The target is a LemA family protein from Planctomycetia, or possibly one domain of it. The binder is a 120-residue nanobody that meets it at a largely helical site. All structures and outcomes described here are computed; none has been measured.

Target: MFALPNFGHGDSMEYLCIFLALVGLWLLGTWYYRAQQLKELSLRSTAEFGELKRQLTNRHVIVTHLADSIPGSFDPNFERQKLREVSQTAEDSLSIIDPRRPSADQIREFACRERELLILTRELVNSIKTEDELSRAHLVTSCIEGLDRANAQIGNHTSIYNTSALAYQNTKRTSFLRQRKSKEEFTIFDIED

Starting nanobody: QVQLQESGGGLVQPGGSLRLSCAASGSDFSLFDLGWYRQDPGKGRELVALINSRGGTEYAGSVKGRFTISRDNAKNTVYLEMSSLKPEDTAVYYCNALRWDGSGDLLYFWGQGTQVTVSS

Computed backbone of the complex, before any changes:
Amino acid sequence: MFALPNFGHGDSMEYLCIFLALVGLWLLGTWYYRAQQLKELSLRSTAEFGELKRQLTNRHVIVTHLADSIPGSFDPNFERQKLREVSQTAEDSLSIIDPRRPSADQIREFACRERELLILTRELVNSIKTEDELSRAHLVTSCIEGLDRANAQIGNHTSIYNTSALAYQNTKRTSFLRQRKSKEEFTIFDIED
Amino acid sequence: QVQLQESGGGLVQPGGSLRLSCAASGSDFSLFDLGWYRQDPGKGRELVALINSRGGTEYAGSVKGRFTISRDNAKNTVYLEMSSLKPEDTAVYYCNALRWDGSGDLLYFWGQGTQVTVSS
Repeated sequence: MFALPNFGHGDSMEYLCIFLALVGLWLLGTWYYRAQQLKELSLRSTAEFGELKRQLTNRHVIVTHLADSIPGSFDPNFERQKLREVSQTAEDSLSIIDPRRPSADQIREFACRERELLILTRELVNSIKTEDELSRAHLVTSCIEGLDRANAQIGNHTSIYNTSALAYQNTKRTSFLRQRKSKEEFTIFDIED
Repeated sequence: QVQLQESGGGLVQPGGSLRLSCAASGSDFSLFDLGWYRQDPGKGRELVALINSRGGTEYAGSVKGRFTISRDNAKNTVYLEMSSLKPEDTAVYYCNALRWDGSGDLLYFWGQGTQVTVSS
């Protein structure tokens, strides 16, 4: 049956309803896609920061053991005590950071403590290398080699975490308003020399 | 869980001898480096003697020639034979075991310590 002529207000209303439905589905689809992207990046960033925390804790253990392995007569007692205190302070500031929300303030506080630790550690290692008997001691060389491995792992995992954290930040900024207000935050991890 | 238990400490006169023992449980210690540390009040721990997993030994200069470290892997036990003891050797002595695991982490464990007192 032909509907000639068939262009009343009813036909315009049907096309408008179809258009609005298609726009709605498109908006829902893009919202769902963005939510999935954020979820994946959040899980990845959380896992990578957790691994970074583990590697940093391992470095703190190695540094403390190195300090314990040196004869008391080799280095001033206050320098060794300072190294232990700074290592513990850095570990304390690290331990409170939730891998789901490493905030800028927490990262800044940790970076300050860790930077001080690295300076003291470098000074100790350099002093050891100028002392023949100590630099050849198996326990000491084992710790220095372990420290070198830990430094490499921390560098690698920092790069991986920062890549994922940047991807999360960029995806969040280009998402719908509700998604951008998520409490999850992944701050770039950077320990300046 | 790995546990280390020291024994053999006590009071001894100068010039005397003691034998410290450290028994380990919860793991096979044949792959561990084992050592004795001591701590004076208000100071950090200092290495006294170390025996690596292959039997190589290392001693602090202040105890070299007077102390002997040894290990018995069948008993998971490390010993410190102390002779010609001096008042300066008075400290809490701690047993230590350490090893690098397959992931590159340092595993190390401390005992609770045993008091050695050298006085007349």

Numbering runs sequentially along each chain, not by an antibody scheme. The nanobody's CDR3 loop lies against target R54, N58, V61, I62, H65, S142 and G146. Its CDR2 meets target A137 and L139, and framework Y37 touches target D68. Each mutant is compared with the working design, the best so far.

## Mutant 1: L106→I

Binder L106, in CDR3, rests against target V61, I62 and H65, and its backbone hydrogen-bonds to target N58. Isoleucine is predicted to weaken binding. The mutant cannot be placed reliably, perhaps because branching next to the backbone fits this surface poorly.

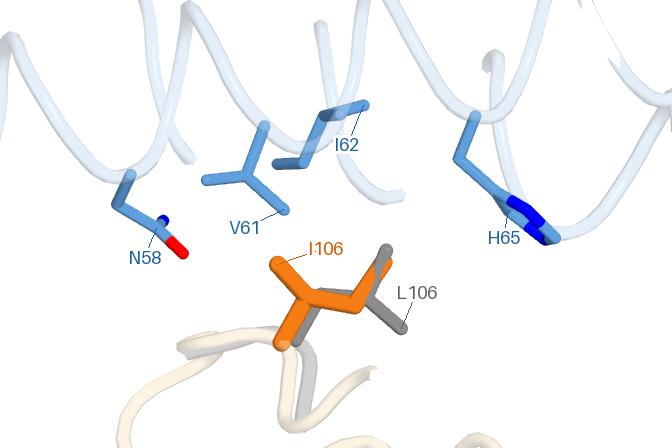
L106→I beside target N58, V61, I62 and H65, with the old side chain gray, the new one orange and target residues blue. Each close-up shows one of several predicted models, with close polar atoms joined by dashes; the discussion ignores those that don't recur across predictions.

## Mutant 2: N52→S

Binder N52, in CDR2, only grazes target H138. Serine is predicted to be neutral and is not kept. It makes no lasting contact, while binder E58 trades target A137 for H138. The asparagine probably contributes little.

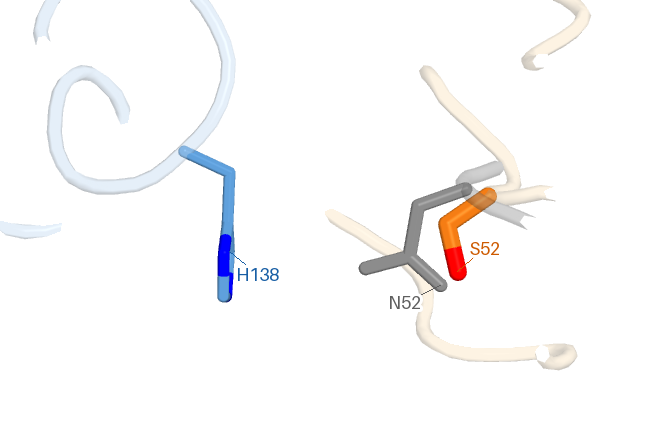
N52→S near target H138.

## Mutant 3: G104→Q and L106→H

Binder G104, in CDR3, brushes target N58, and L106 covers V61, I62 and H65. The pair is predicted to be deleterious. No dependable pose emerges; either lost glycine flexibility or a polar ring on the nonpolar patch could be responsible.

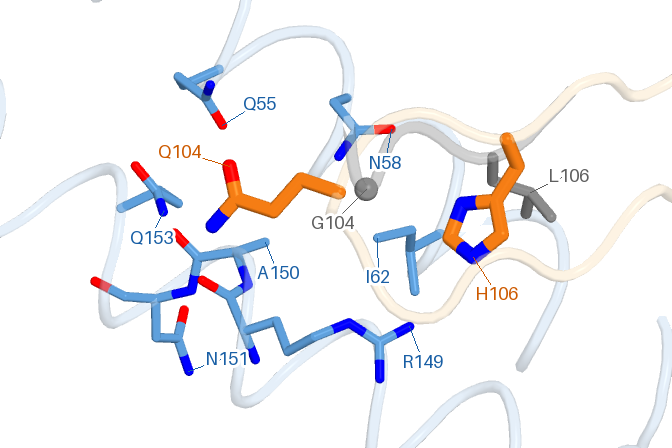
G104→Q and L106→H laid onto the earlier pose, near target N58, I62 and R149.

## Mutant 4: E58→L

Binder E58, in CDR2, touches target A137. With leucine, the modelled interaction gets weaker. The binding geometry becomes uncertain, hinting that this spot prefers a polar group.

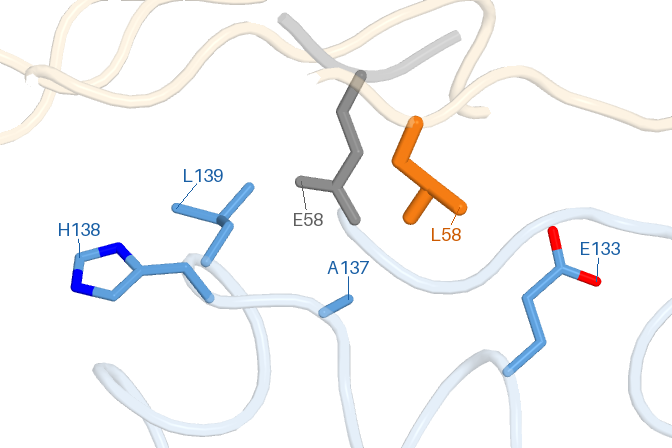
E58→L near target A137, H138 and L139.

## Mutant 5: N52→T

Binder N52 lies just within reach of target H138. Threonine is predicted to stabilize the complex, and this mutant becomes the working design. T52 settles against H138, plausibly using the methyl group that serine lacks.

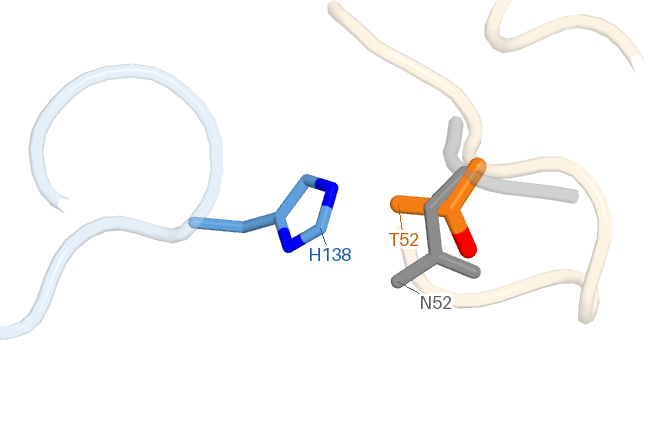
N52→T beside target H138.

## Mutant 6: N96→S

Binder N96, at the base of CDR3, skims target H65. Serine leaves predicted binding about the same and is not adopted. It has no persistent contact, and a salt bridge between binder E46 and target R80 disappears, apparently at little cost.

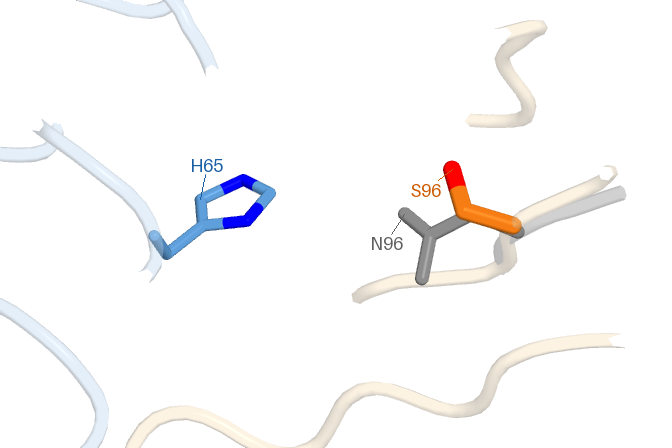
N96→S near target H65.

## Mutant 7: T52→L and L98→V

Binder T52 touches target H138, while L98, in CDR3, now touches target L139. The predicted effect is negative. L52 still meets H138, but V98 contacts H65 instead of L139. Binder D33 loses its hydrogen bond to H138, W100 its contact with target C143, and E46 its salt bridge. Either change might unsettle the fit.

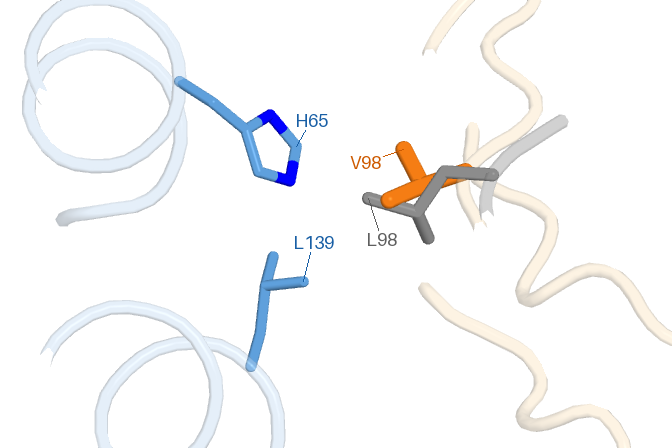
L98→V with target H65 and L139.

## Mutant 8: G104→S and L106→V

Binder G104 lightly touches target N58 and R149, and L106 sits on V61, I62 and H65. These changes are predicted to destabilize the complex severely. No reliable placement is found. Valine shares isoleucine's early branching and is shorter, though the serine may also contribute.

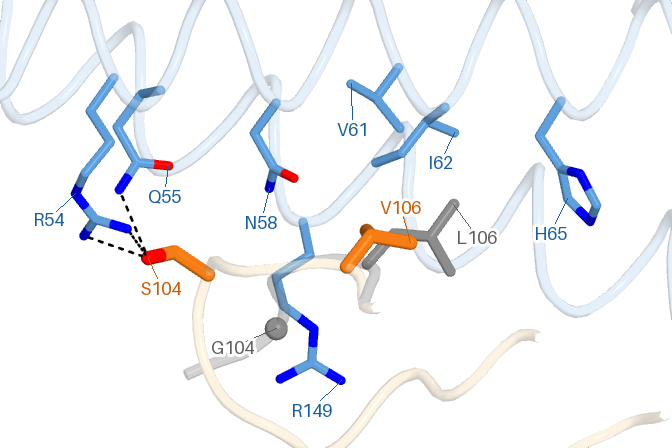
G104→S and L106→V near target N58, V61, I62, H65 and R149.

## Mutant 9: D105→E and L106→S

Binder D105, in CDR3, forms a salt bridge with target R54 and touches N58; L106 covers the adjoining nonpolar patch. The modelled interaction gets much weaker, with no trustworthy pose. Since glutamate keeps the charge, losing leucine's bulk seems the likelier cause, but the two are not separated.

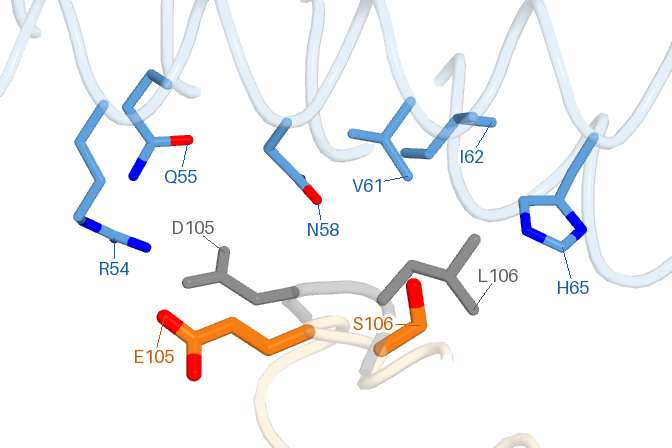
D105→E and L106→S laid onto the earlier pose, near target R54, N58, V61 and I62.

## Mutant 10: T52→F and E58→M

Both binder residues touch target H138, and E58 also contacts A137 and hydrogen-bonds to the H138 backbone. The pair is predicted to be strongly deleterious. The nanobody's position becomes uncertain: phenylalanine may crowd the histidine, and methionine is a poor substitute for a hydrogen-bonding carboxylate.

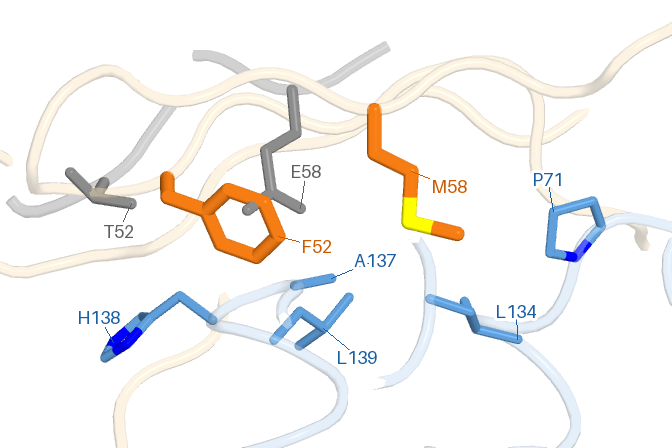
T52→F and E58→M near target A137, H138 and L139.

## Mutant 11: E58→D and D105→M

Binder E58 engages target A137 and H138, while D105 pairs with target R54. Together the changes are predicted to strengthen binding, and both enter the working design.

Binder D58 keeps the glutamate's contacts and adds hydrogen bonds to the H138 side chain and L139 backbone. M105 gives up the salt bridge but lies against target R54 and N58. The binder G104 backbone gains a hydrogen bond to target N58, while D33 loses its bond to H138. The shorter acid may suit this region better, although neither change can be credited alone.

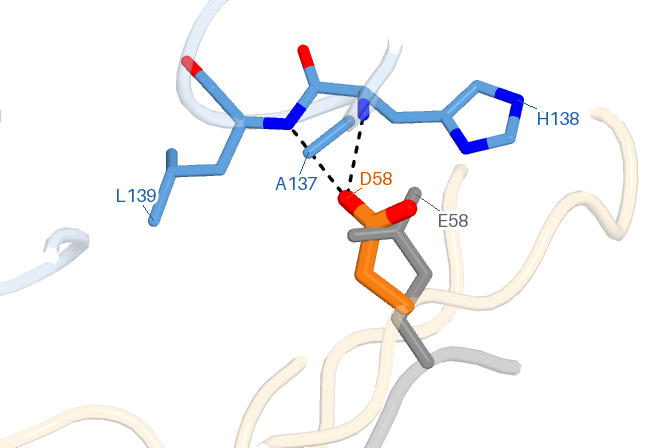
E58→D beside target A137, H138 and L139.

## Mutant 12: D58→S and W100→Y

Binder D58 hydrogen-bonds to target H138 and L139. W100, in CDR3, contacts target I62, C143 and G146 and hydrogen-bonds to S142. The predicted effect is strongly negative. No credible pose remains, possibly because both contact regions receive smaller side chains at once.

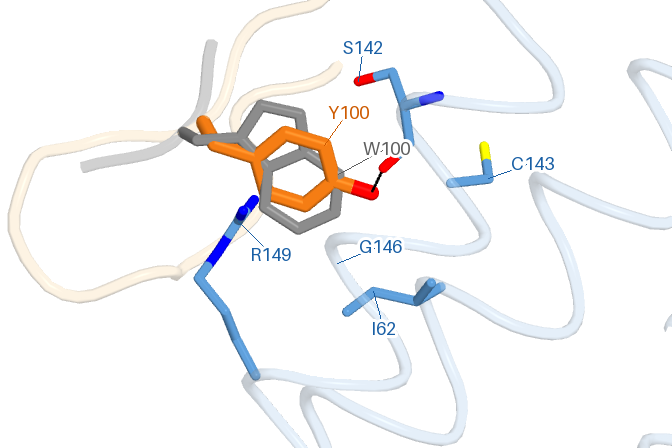
W100→Y near target I62, S142, C143 and G146.

## Mutant 13: N96→D and L106→D

Binder N96 grazes target H65, while L106 touches I62 and H65 and bonds through its backbone to N58. The pair is predicted to destabilize the complex.

D96 stays marginal and D106 makes no stable contact. Binder Y37 and L98 pick up H65, but the W100 and G104 hydrogen bonds and the E46 salt bridge vanish. A charge probably suits leucine's greasy site poorly, though D96 could share the blame.

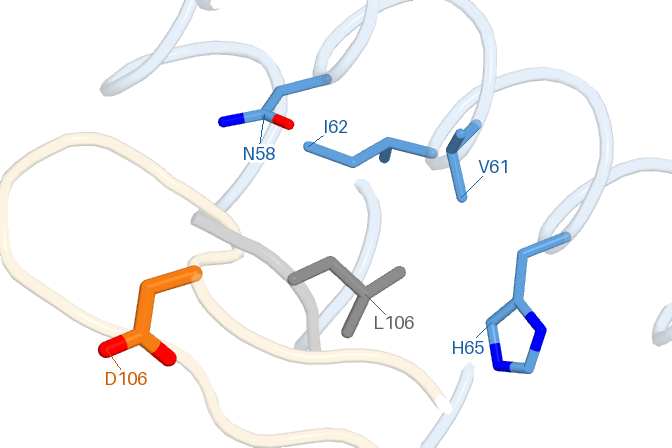
L106→D near target N58, V61, I62 and H65.

## Mutant 14: D58→L

Binder D58 touches target A137 and hydrogen-bonds to H138 and L139. Leucine is predicted to weaken binding greatly. The pose shifts: L58 meets target S69 and P71, binder L47 touches target D68, and the E46 salt bridge breaks. Leucine's side chain cannot hydrogen-bond, which likely removes an anchor.

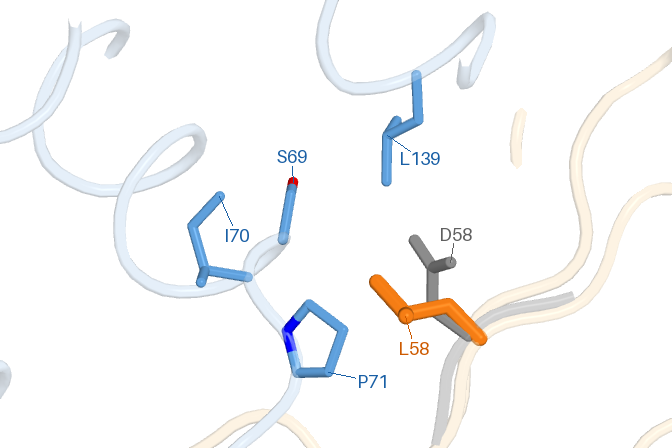
D58→L with the old binder laid onto the new pose, near target S69, P71 and L139.

## Mutant 15: T52→I and T57→E

In CDR2, binder T52 rests on target H138 and T57 only brushes it. The modelled interaction gets weaker. I52 retains the contact, but E57 finds no steady partner. Binder L98 gains target H65, while E46 loses its salt bridge and D58 loses A137 and its bond to the H138 backbone. Either change may disturb the aspartate's placement.

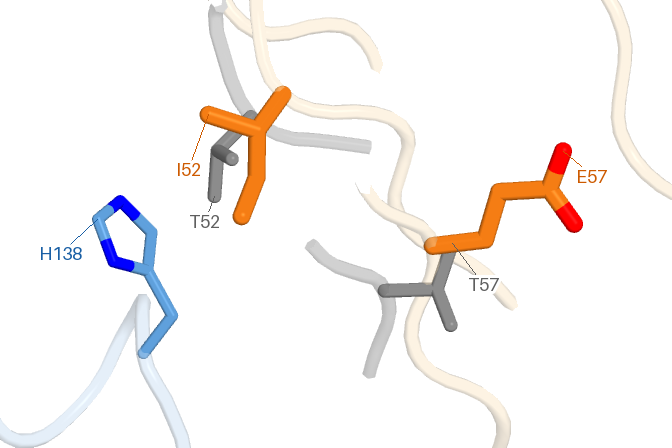
T52→I and T57→E near target H138.

## Mutant 16: D58→T

Binder D58 bonds to target H138 and the backbone of L139. Threonine is predicted to be deleterious. T58 holds no lasting contact, and binder W100 loses its bond to S142. New hydrogen bonds from binder Y108 to target H65 and D68, and from the binder R45 backbone to target R80, do not compensate. A hydroxyl apparently cannot replace the carboxylate.

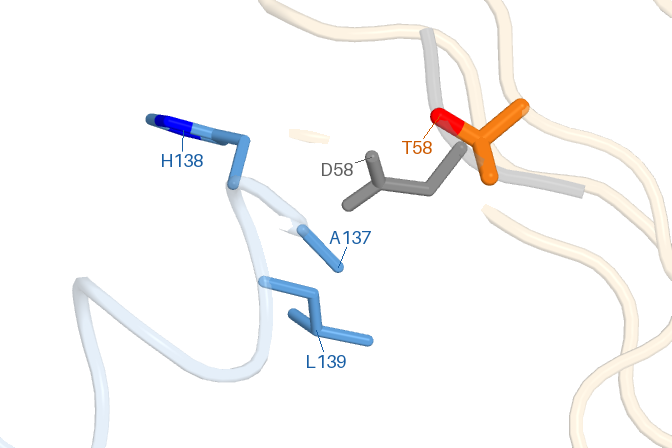
D58→T near target A137, H138 and L139.

## Mutant 17: Y108→P

Binder Y108, in CDR3, lies against target V61 and H65. The predicted effect of proline is positive, and it joins the working design. P108 keeps both contacts, and framework W110 now reaches H65. The compact ring may stiffen the loop or make room for the tryptophan.

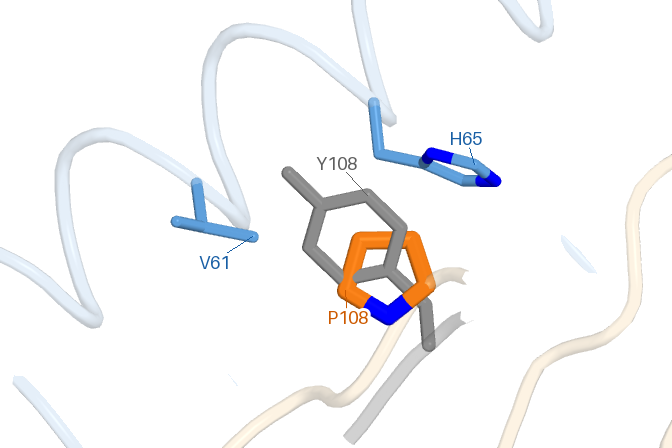
Y108→P beside target V61 and H65.

## Mutant 18: G56→Y and N96→I

Binder G56, in CDR2, and N96 make glancing contact with target H138 and H65, respectively. The pair is predicted to weaken binding. Y56 leans on H138, I96 stays marginal, and binder Y37 gains a hydrogen bond to target S69. The E46 salt bridge is lost, but that also happens in a neutral mutant, so the contacts leave the result unexplained.

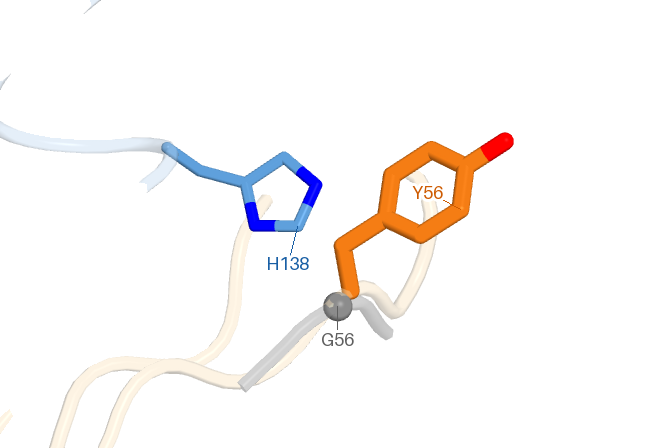
G56→Y near target H138.

## What the target favors

The best design is mutant 17, carrying N52→T, E58→D, D105→M and Y108→P. It is predicted to bind far better than the starting nanobody, with a confidently modelled interface.

Final nanobody: QVQLQESGGGLVQPGGSLRLSCAASGSDFSLFDLGWYRQDPGKGRELVALITSRGGTDYAGSVKGRFTISRDNAKNTVYLEMSSLKPEDTAVYYCNALRWDGSGMLLPFWGQGTQVTVSS

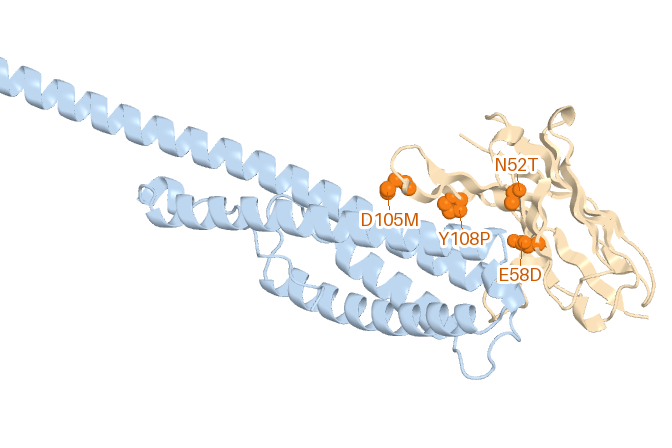
The final complex, with the target pale blue, the binder pale orange and side chains that differ from the start as orange spheres.

Around target A137, H138 and L139, the predictions favor a short acid at binder position 58 and a compact threonine at 52. Leucine or threonine in place of the aspartate fares worse, as do the larger residues at 52, though those are tested only in pairs.

On target V61, I62 and H65, the predictions favor leucine at binder 106, where even isoleucine falls short, and proline at 108. Binder W100 spans target I62, S142, C143 and G146 and seems worth keeping, as does G104, but neither is varied alone. Methionine at binder 105 can lie along target R54 and N58, so a salt bridge there appears dispensable.

The framework adds contacts with target H65, D68, S69 and R84, plus salt bridges from binder E46 to target R80 and binder K64 to target E133. Overall, the models favor preserving the aspartate's hydrogen bonds and CDR3's nonpolar fit, while avoiding polar or early-branched residues at 106 and extra bulk beside target H138.